# A helical minibinder against a UpxY family transcription antiterminator

The starting design was a 71-residue minibinder that lay against a bacterial UpxY family transcription antiterminator, mainly through its second helix. All structures were computed, and the effect of each edit was inferred from those predictions rather than measured.

Target sequence: MTTENRQQKNAVIDQVPVSGDPRWYVLYTRSRHEKYVETHLLQKGLEAFTPKVTLKKKWSDRTRLVEEPIFKSYCFAKFSLSDKLKIVTQRGVVNIVHVNGQYLPIEDSVINALKILVESKLKIDPCPYLKEGDRIVIRKGPLKGLEGYIVEKRNRNSVLVVSVDAIASSIRCFVDIDCVEQA

Starting binder: QSIRERLERQRRELIREIARRIEQADGDEAQALRNVRDLLYQGFQQFIQGRLSASEFAEFLNQVREYLENR

Computed backbone of the complex, before any changes:
């Protein structure tokens, strides 16, 4: 089964080619083209972002640093839907992700949270999609400005989750409870 | 001839041109052309459903034409 057939079958006709404000969307990319798509969209003057983590990998008798996408085969891009043609003709793009036949914009707060987490170098883990628990904003420290959900409290830290609805995926990390304020 | 019929013909002409180019294209170019074809399908469905005006659909068709002319 091809991604083309799946997208065609799942798509209700795009309801509005709205020329409204640019919004963040998820692009489904060919495997291992996430950074390639990001780079080339940036070269076209568009905003694009592929959240990546640096991992230490053993290679024979030494350790190498490798960057890997957190969400394989996905890249985020900010654009107006009137510019869809420019996006879908980019090499490596299979489609713009949609749910129930609609392209779902990603809230800026989610993209900001992903950027903050990636820059923090904290250990982050993919986890099942979750949007439960207390909605919070971190007000101080290196994660200041991060919005997400506190889904588990522990004595020294809490579990924070940031969720991306369009791909039904989440990430989690441990945060200092003293930095958190309810949104 | 109605505006709707004219736009439908323009769309069909673009679909035929895209099909011809796909047969000559390599994998990456063919994928881009298939994506454009899918957008033409989606745009037409929105147009006949009244979710896209004739002027908006015509502008989209112009964008596709310009894309093909620049390739």
């Amino acid at each position: 089964m091809t991604t083309e057939n799946r997208q065609q079958k799942n798509a209700v006709i795009d309801q509005v080619p709205v020329s409204g404000d640019p919004r963040w969307y998820v692009l489904y990319t060919r495997s291992r083209h996430e950074k390639y798509v990001e780079t080339h969209l940036l070269q076209k003057g568009l905003e694009a972002f592929t959240p990546k983590v640096t991992l230490k990998k053993k290679w024979s008798d030494r350790t190498r640093l490798v960057e890997e996408p957190i969400f394989k085969s996905y890249c985020f891009a900010k654009f107006s839907l009137s510019d869809k043609l420019k996006i879908v003709t980019q090499r490596g793009v299979v489609n713009i992700v949609h749910v129930n036949g609609q392209y779902l914009p990603i809230e800026d707060s989610v993209i900001n949270a992903l950027k903050i987490l990636v820059e923090s170098k904290l250990k982050i883990d993919p986890c099942p999609y979750l949007k439960e628990g207390d909605r919070i904003v971190i007000r101080k420290g290196p994660l200041k400005g991060l919005e997400g959900y506190i889904v588990e409290k522990r004595n020294r830290n809490s579990v924070l989750v940031v969720s991306v609805d369009a791909i039904a995926s989440s990430i989690r990390c441990f945060v200092d409870i003293d930095c958190v304020e309810q949104a | 001839q109605s505006i709707r019929e004219r736009l439908e013909r323009q769309r069909r002409e673009l679909i035929r041109e895209i099909a011809r180019r796909i047969e000559q294209a390599d994998g990456d170019e063919a994928q881009a052309l298939r994506n454009v074809r899918d957008l033409l399908y989606q745009g037409f469905q929105q147009f006949i459903q009244g979710r896209l005006s004739a002027s908006e659909f015509a502008e989209f068709l112009n964008q596709v034409r310009e894309y093909l002319e620049n390739r």

Along helix 2, D28 formed salt bridges with target R30 and R91, and N35 hydrogen-bonded to the backbone of target V88 and V93. A32, V36 and L39, joined by V64 and Y67 from helix 3, covered the target helix bearing K84, L85, V88 and T89. Farther along, Q42 hydrogen-bonded to target Y103, while Q46 and loop residue L52 reached target residues 14–17.

## R11K, D28E, Q31F and L52M

This mutant ranked better than the start and became the best design so far. Q31 had made no steady contact, whereas F31 packed on target R30 and V94, plausibly giving them a broad nonpolar face. E28 kept both salt bridges, K11 stayed off the interface, and M52 traded target P17 for a glancing contact with K84. The pose shifted, with Q46 now bonding to the target's G101 backbone and A32 leaving target T89. All four edits were carried forward, and none could be credited alone.

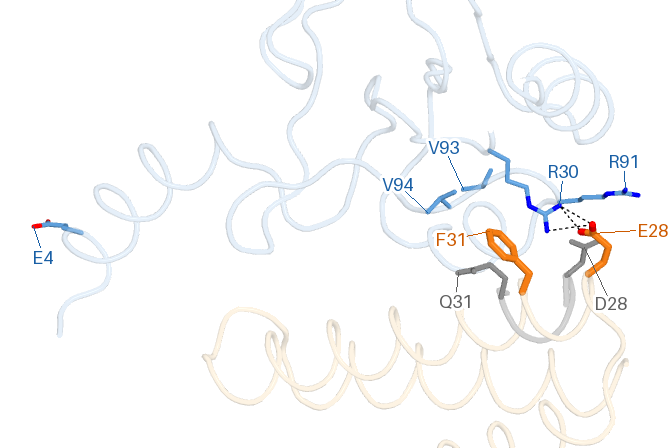
D28E and Q31F near target R30, R91 and V94, with old side chains gray, new ones orange and target residues blue. These views use one predicted model apiece and draw its polar contacts as dashes; a bond that most other predictions lack is treated as absent in the text.

## L39M and Q46F

Predicted affinity was far lower than for the best design so far, and no reliable placement emerged. L39 had packed on target K84, L85 and V88, where flexible methionine may fit less snugly. Phenylalanine could not replace Q46's side-chain hydrogen bond.

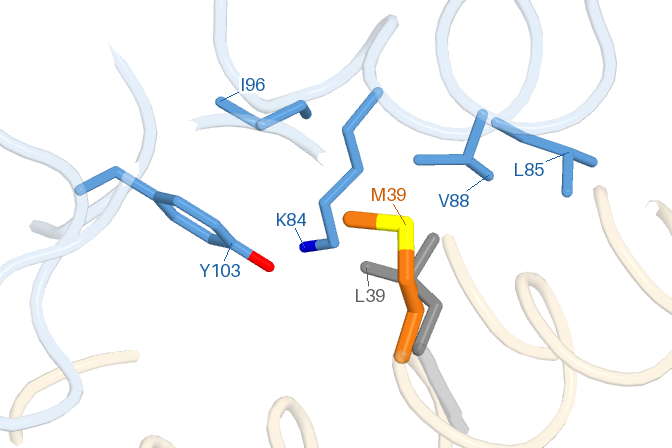
L39M beside target K84, L85 and V88.

## Q45D and Q46F

The pair had a large negative predicted effect. Position 45 made no steady contact before or after. F46 rested on target G101 and Y103, and Q42 gained packing on Y103, but this apparently did not repay the lost backbone hydrogen bond.

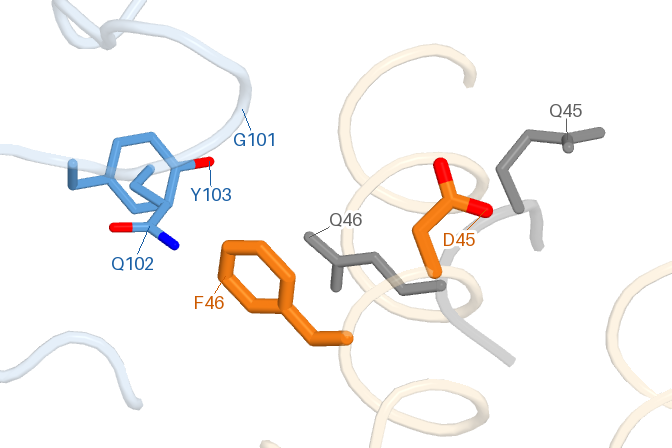
Q45D and Q46F near target G101, Q102 and Y103.

## Q46F and Q49M

This mutant ranked far worse. F46 lay against target G101, Q102 and Y103, M49 grazed target N100, and binder F60 reached target K84. Every mutant containing Q46F had fallen sharply, suggesting that this target loop preferred a polar partner to an aromatic one.

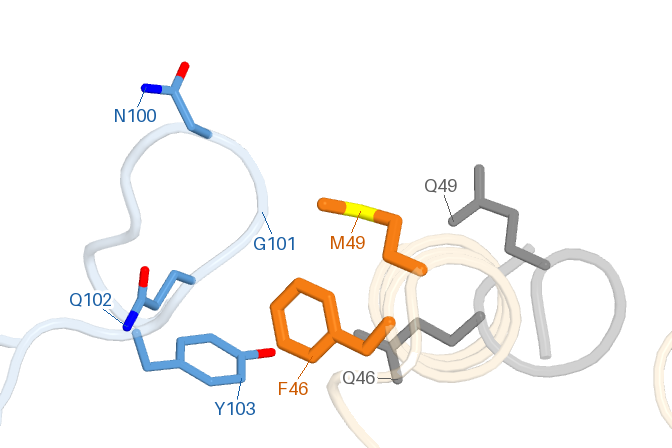
Q46F and Q49M along target N100 to Y103.

## F31N, N35S, L39F and R51E

Predicted affinity dropped steeply, leaving the binder's position uncertain. N31 gave up the ring that had covered target R30 and V94, serine may have been too short for N35's backbone bonds, and F39 put more bulk against the target helix. R51E reversed a charge that had only brushed target Q102.

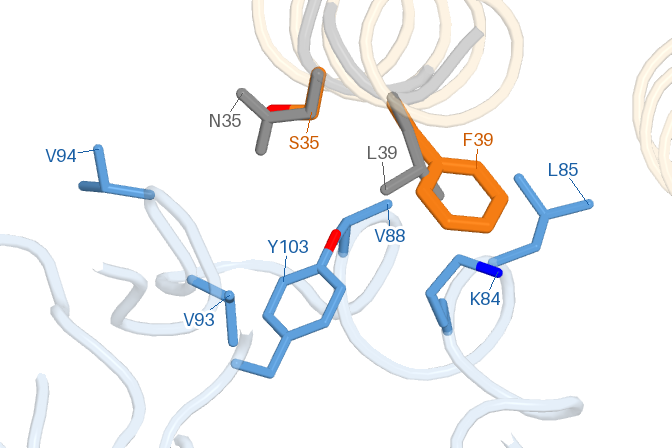
N35S and L39F laid onto the earlier pose, near target K84, L85, V88 and V93.

## F31Q and I48Q

Together these edits ranked worse. Restoring glutamine at 31 removed the packing on target R30 and V94, although binder Q42 and F60 gained contacts with target Y103 and K84, respectively. Position 48 had no steady contact in either form, so losing the ring was the likelier cause.

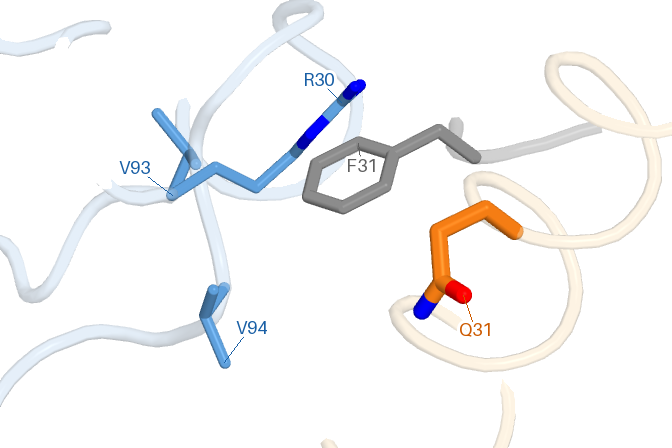
F31Q beside target R30, V93 and V94.

## F31M and L39Q

The predicted effect was strongly negative, with no dependable model of the complex. Methionine lacked F31's flat face, and glutamine brought a polar amide to where L39 had met the nonpolar target residues L85 and V88. Either could have been responsible.

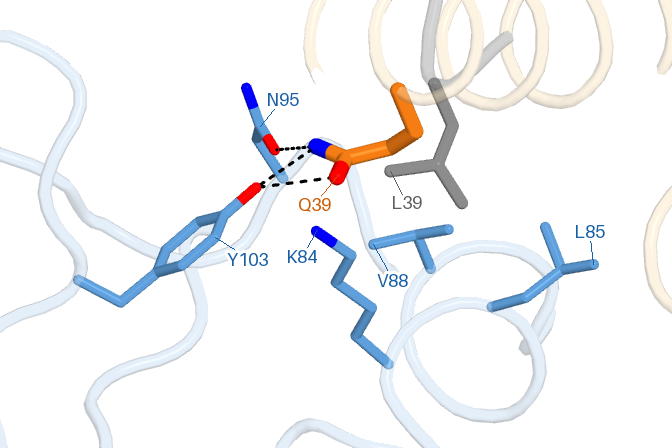
L39Q facing target K84, L85 and V88.

## N35M and R51Y

This mutant ranked far worse and could not be placed with confidence. Methionine could not reproduce N35's hydrogen bonds to the backbone of target V88 and V93. That seemed a greater loss than R51's marginal contact with target Q102.

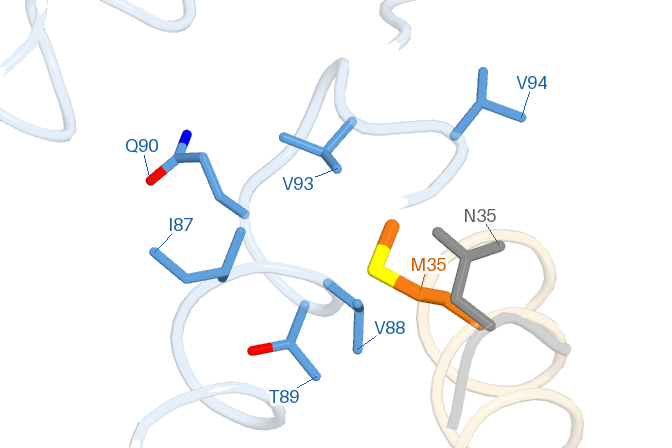
N35M laid onto the earlier pose, near target V88 and V93.

## F31Q, L39M, V64L and Y67F

Predicted affinity was much lower, and the pose was unresolved. Besides removing the ring at 31, the edits altered three side chains lining the target helix: L39, V64 against target L85, and Y67 against target T89. Those three stayed largely hydrophobic, so shape may have mattered too.

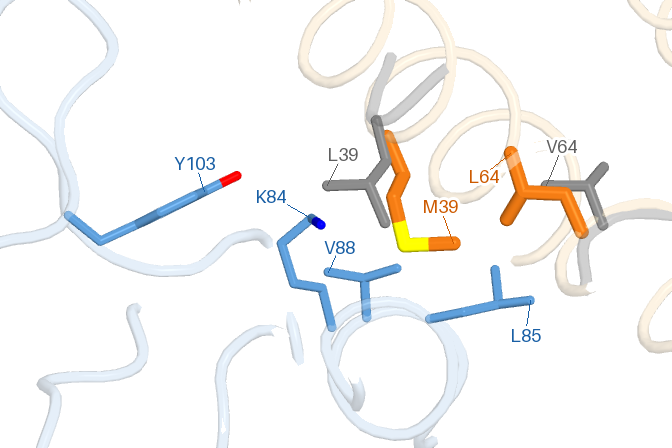
L39M and V64L laid onto the earlier pose, near target K84, L85 and V88.

## E28D, L39I, Q42Y and Q46R

The mutant ranked worse and adopted a different pose. D28 had none of E28's salt bridges. I39 packed on target L122, P142 and L143, Y42 hydrogen-bonded to target E119 amid further packing, and R46 lay on target P142. Since aspartate at 28 had bridged both arginines in the starting design, the loss here probably reflected the move.

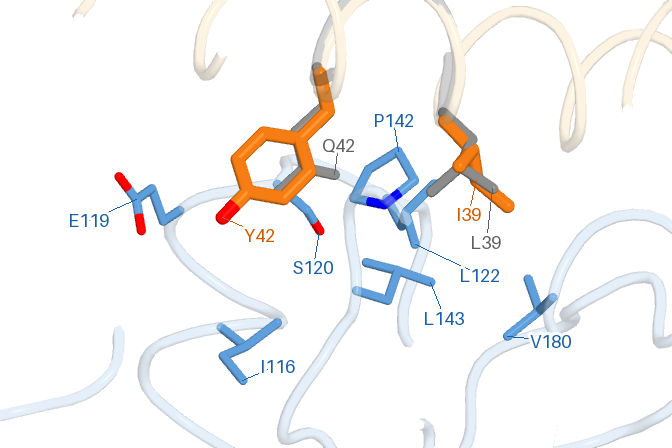
L39I and Q42Y near target E119, L122, P142 and L143, with the old binder laid onto the new pose.

## E28P, N35L, L39F and Q42M

These edits had a large negative predicted effect and yielded no trustworthy pose. They removed the charge facing target R30 and R91, along with the amides that bonded to the target backbone and Y103. Proline might also have distorted helix 2, and F39 added bulk.

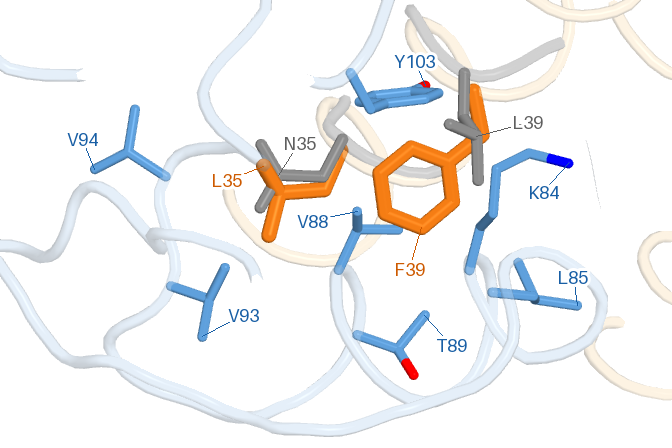
N35L and L39F laid onto the earlier pose, near target L85, V88 and V93.

## N35R, L39F, R51K and E56D

Predicted affinity fell sharply, with no settled placement. R51K and E56D were conservative changes at positions that only skimmed target Q102 and S19. The larger side chains at 35 and 39 were likelier culprits, since both sites had sat against target V88.

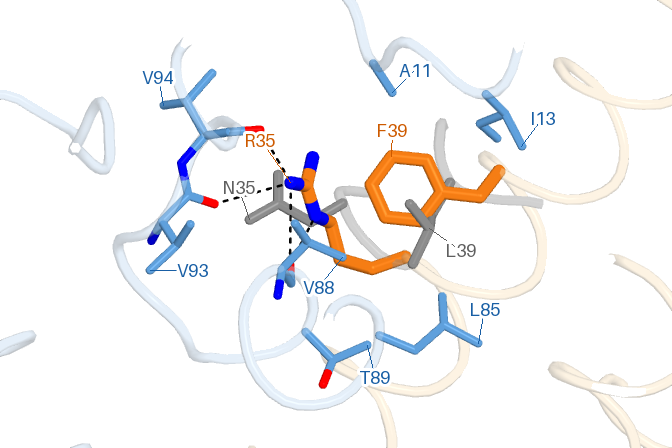
N35R and L39F near target L85, V88 and V93.

## E28Q, Q46L, R51K and V64E

This combination ranked far worse, and its pose was uncertain. R51K kept its charge, but Q28 could not form salt bridges with the target arginines, and L46 could not make Q46's hydrogen bond. E64 placed a charge where valine had touched target L85.

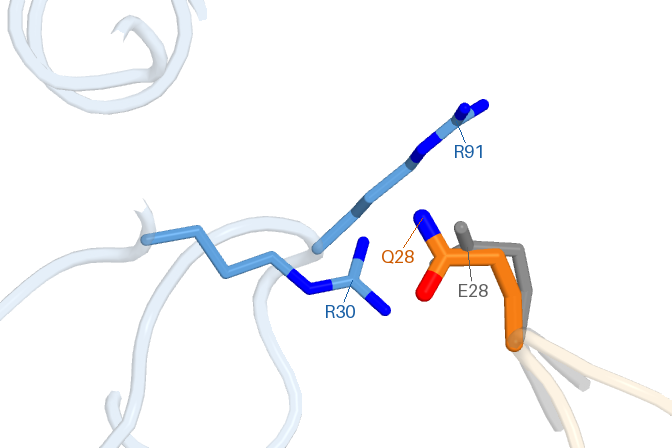
E28Q laid onto the earlier pose, beside target R30 and R91.

## E28Y, Q42L, Q46V and Q63N

The predicted effect was heavily negative, without a reliable binding arrangement. Tyrosine removed the acid at 28, while L42 and V46 lacked the amides that had bonded to target Y103 and G101. N63 shortened a side chain that had reached the backbone of target S82.

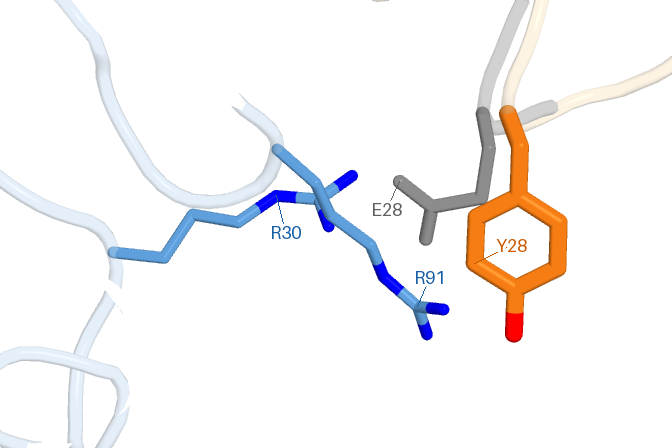
E28Y laid onto the earlier pose, beside target R30 and R91.

## E28D, F31Y, L39E and Q46E

Far lower affinity was predicted, and the model found no convincing pose. D28 and Y31 resembled their predecessors, but E39 brought charge to the nonpolar target L85 and V88. Unlike glutamine, E46 would not normally donate a hydrogen bond to the target backbone.

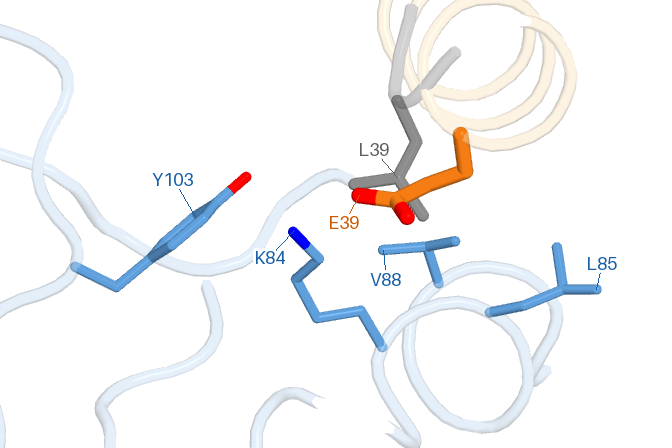
L39E facing target K84, L85 and V88.

## F31Y and Y67F

Adding one hydroxyl and removing another made the design rank far worse. Y31 still packed on target R30 but exchanged packing on V94 for a hydrogen bond to the V93 backbone. F67 remained on target T89. These modest contact changes did not explain so large a fall.

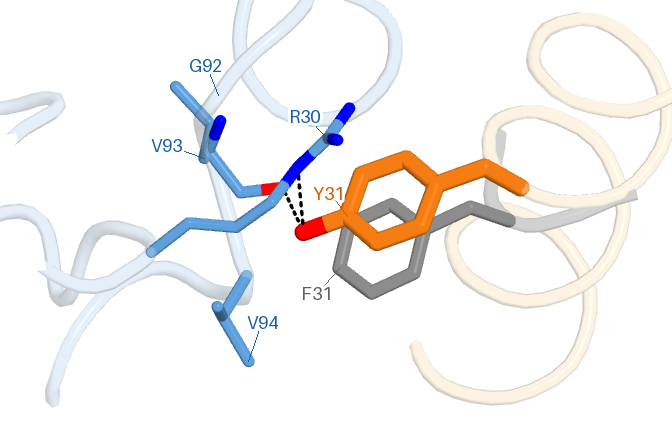
F31Y beside target R30, V93 and V94.

## G43D and Q49M

Predicted affinity was higher, and both edits were kept. G43 had made no steady contact, whereas D43 formed a salt bridge with target K84. M49, like Q49, had no steady partner, so the new charge pair was the likelier source of the gain. Nearby, Q42 gained a hydrogen bond to target H98 and packing on H98 and G101, while Q46 lost its bond to the G101 backbone.

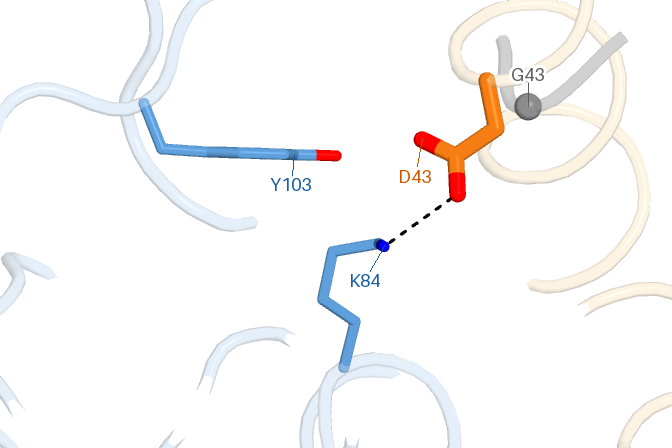
G43D beside target K84 and Y103.

## The resulting design

The best design overall carried R11K, D28E, Q31F, G43D, Q49M and L52M. It ranked far better than the start, and its interface was predicted with confidence.

Final binder: QSIRERLERQKRELIREIARRIEQADGEEAFALRNVRDLLYQDFQQFIMGRMSASEFAEFLNQVREYLENR

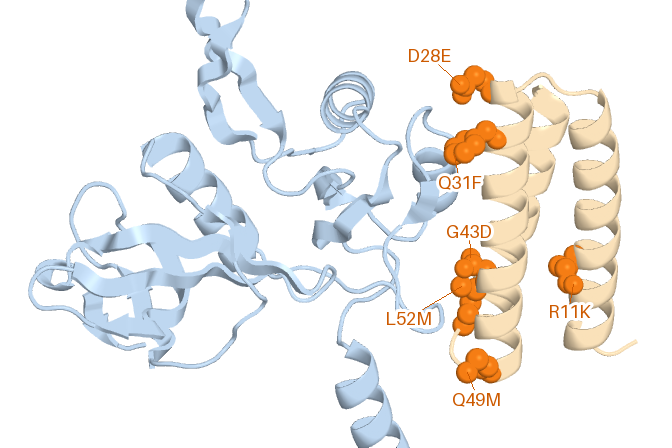
The final complex, with the target pale blue, the binder pale orange and side chains that differ from the start as orange spheres.

## What this target wants

The predictions favored a nonpolar core with acids on either side. V36, L39, V64 and Y67 covered the target helix around L85, V88 and T89, while F31 packed on target R30 and V94. An acid at 28 paired with target R30 and R91, and aspartate at 43 paired with target K84.

They also favored amides for hydrogen bonding. N35 bonded to the backbone of target V88 and V93, Q42 to target H98 and Y103, and Q63 to the target's S82 backbone. In the final design, Q46 bonded to the backbone of target N100.

The changes to avoid, on these predictions, were nonpolar replacements for those amides (especially Q46F), loss of the acid at 28, and substitutions at F31, N35 or L39. Every mutant that replaced one of those three residues ranked worse, though each carried several edits, so the individual costs remained inferences.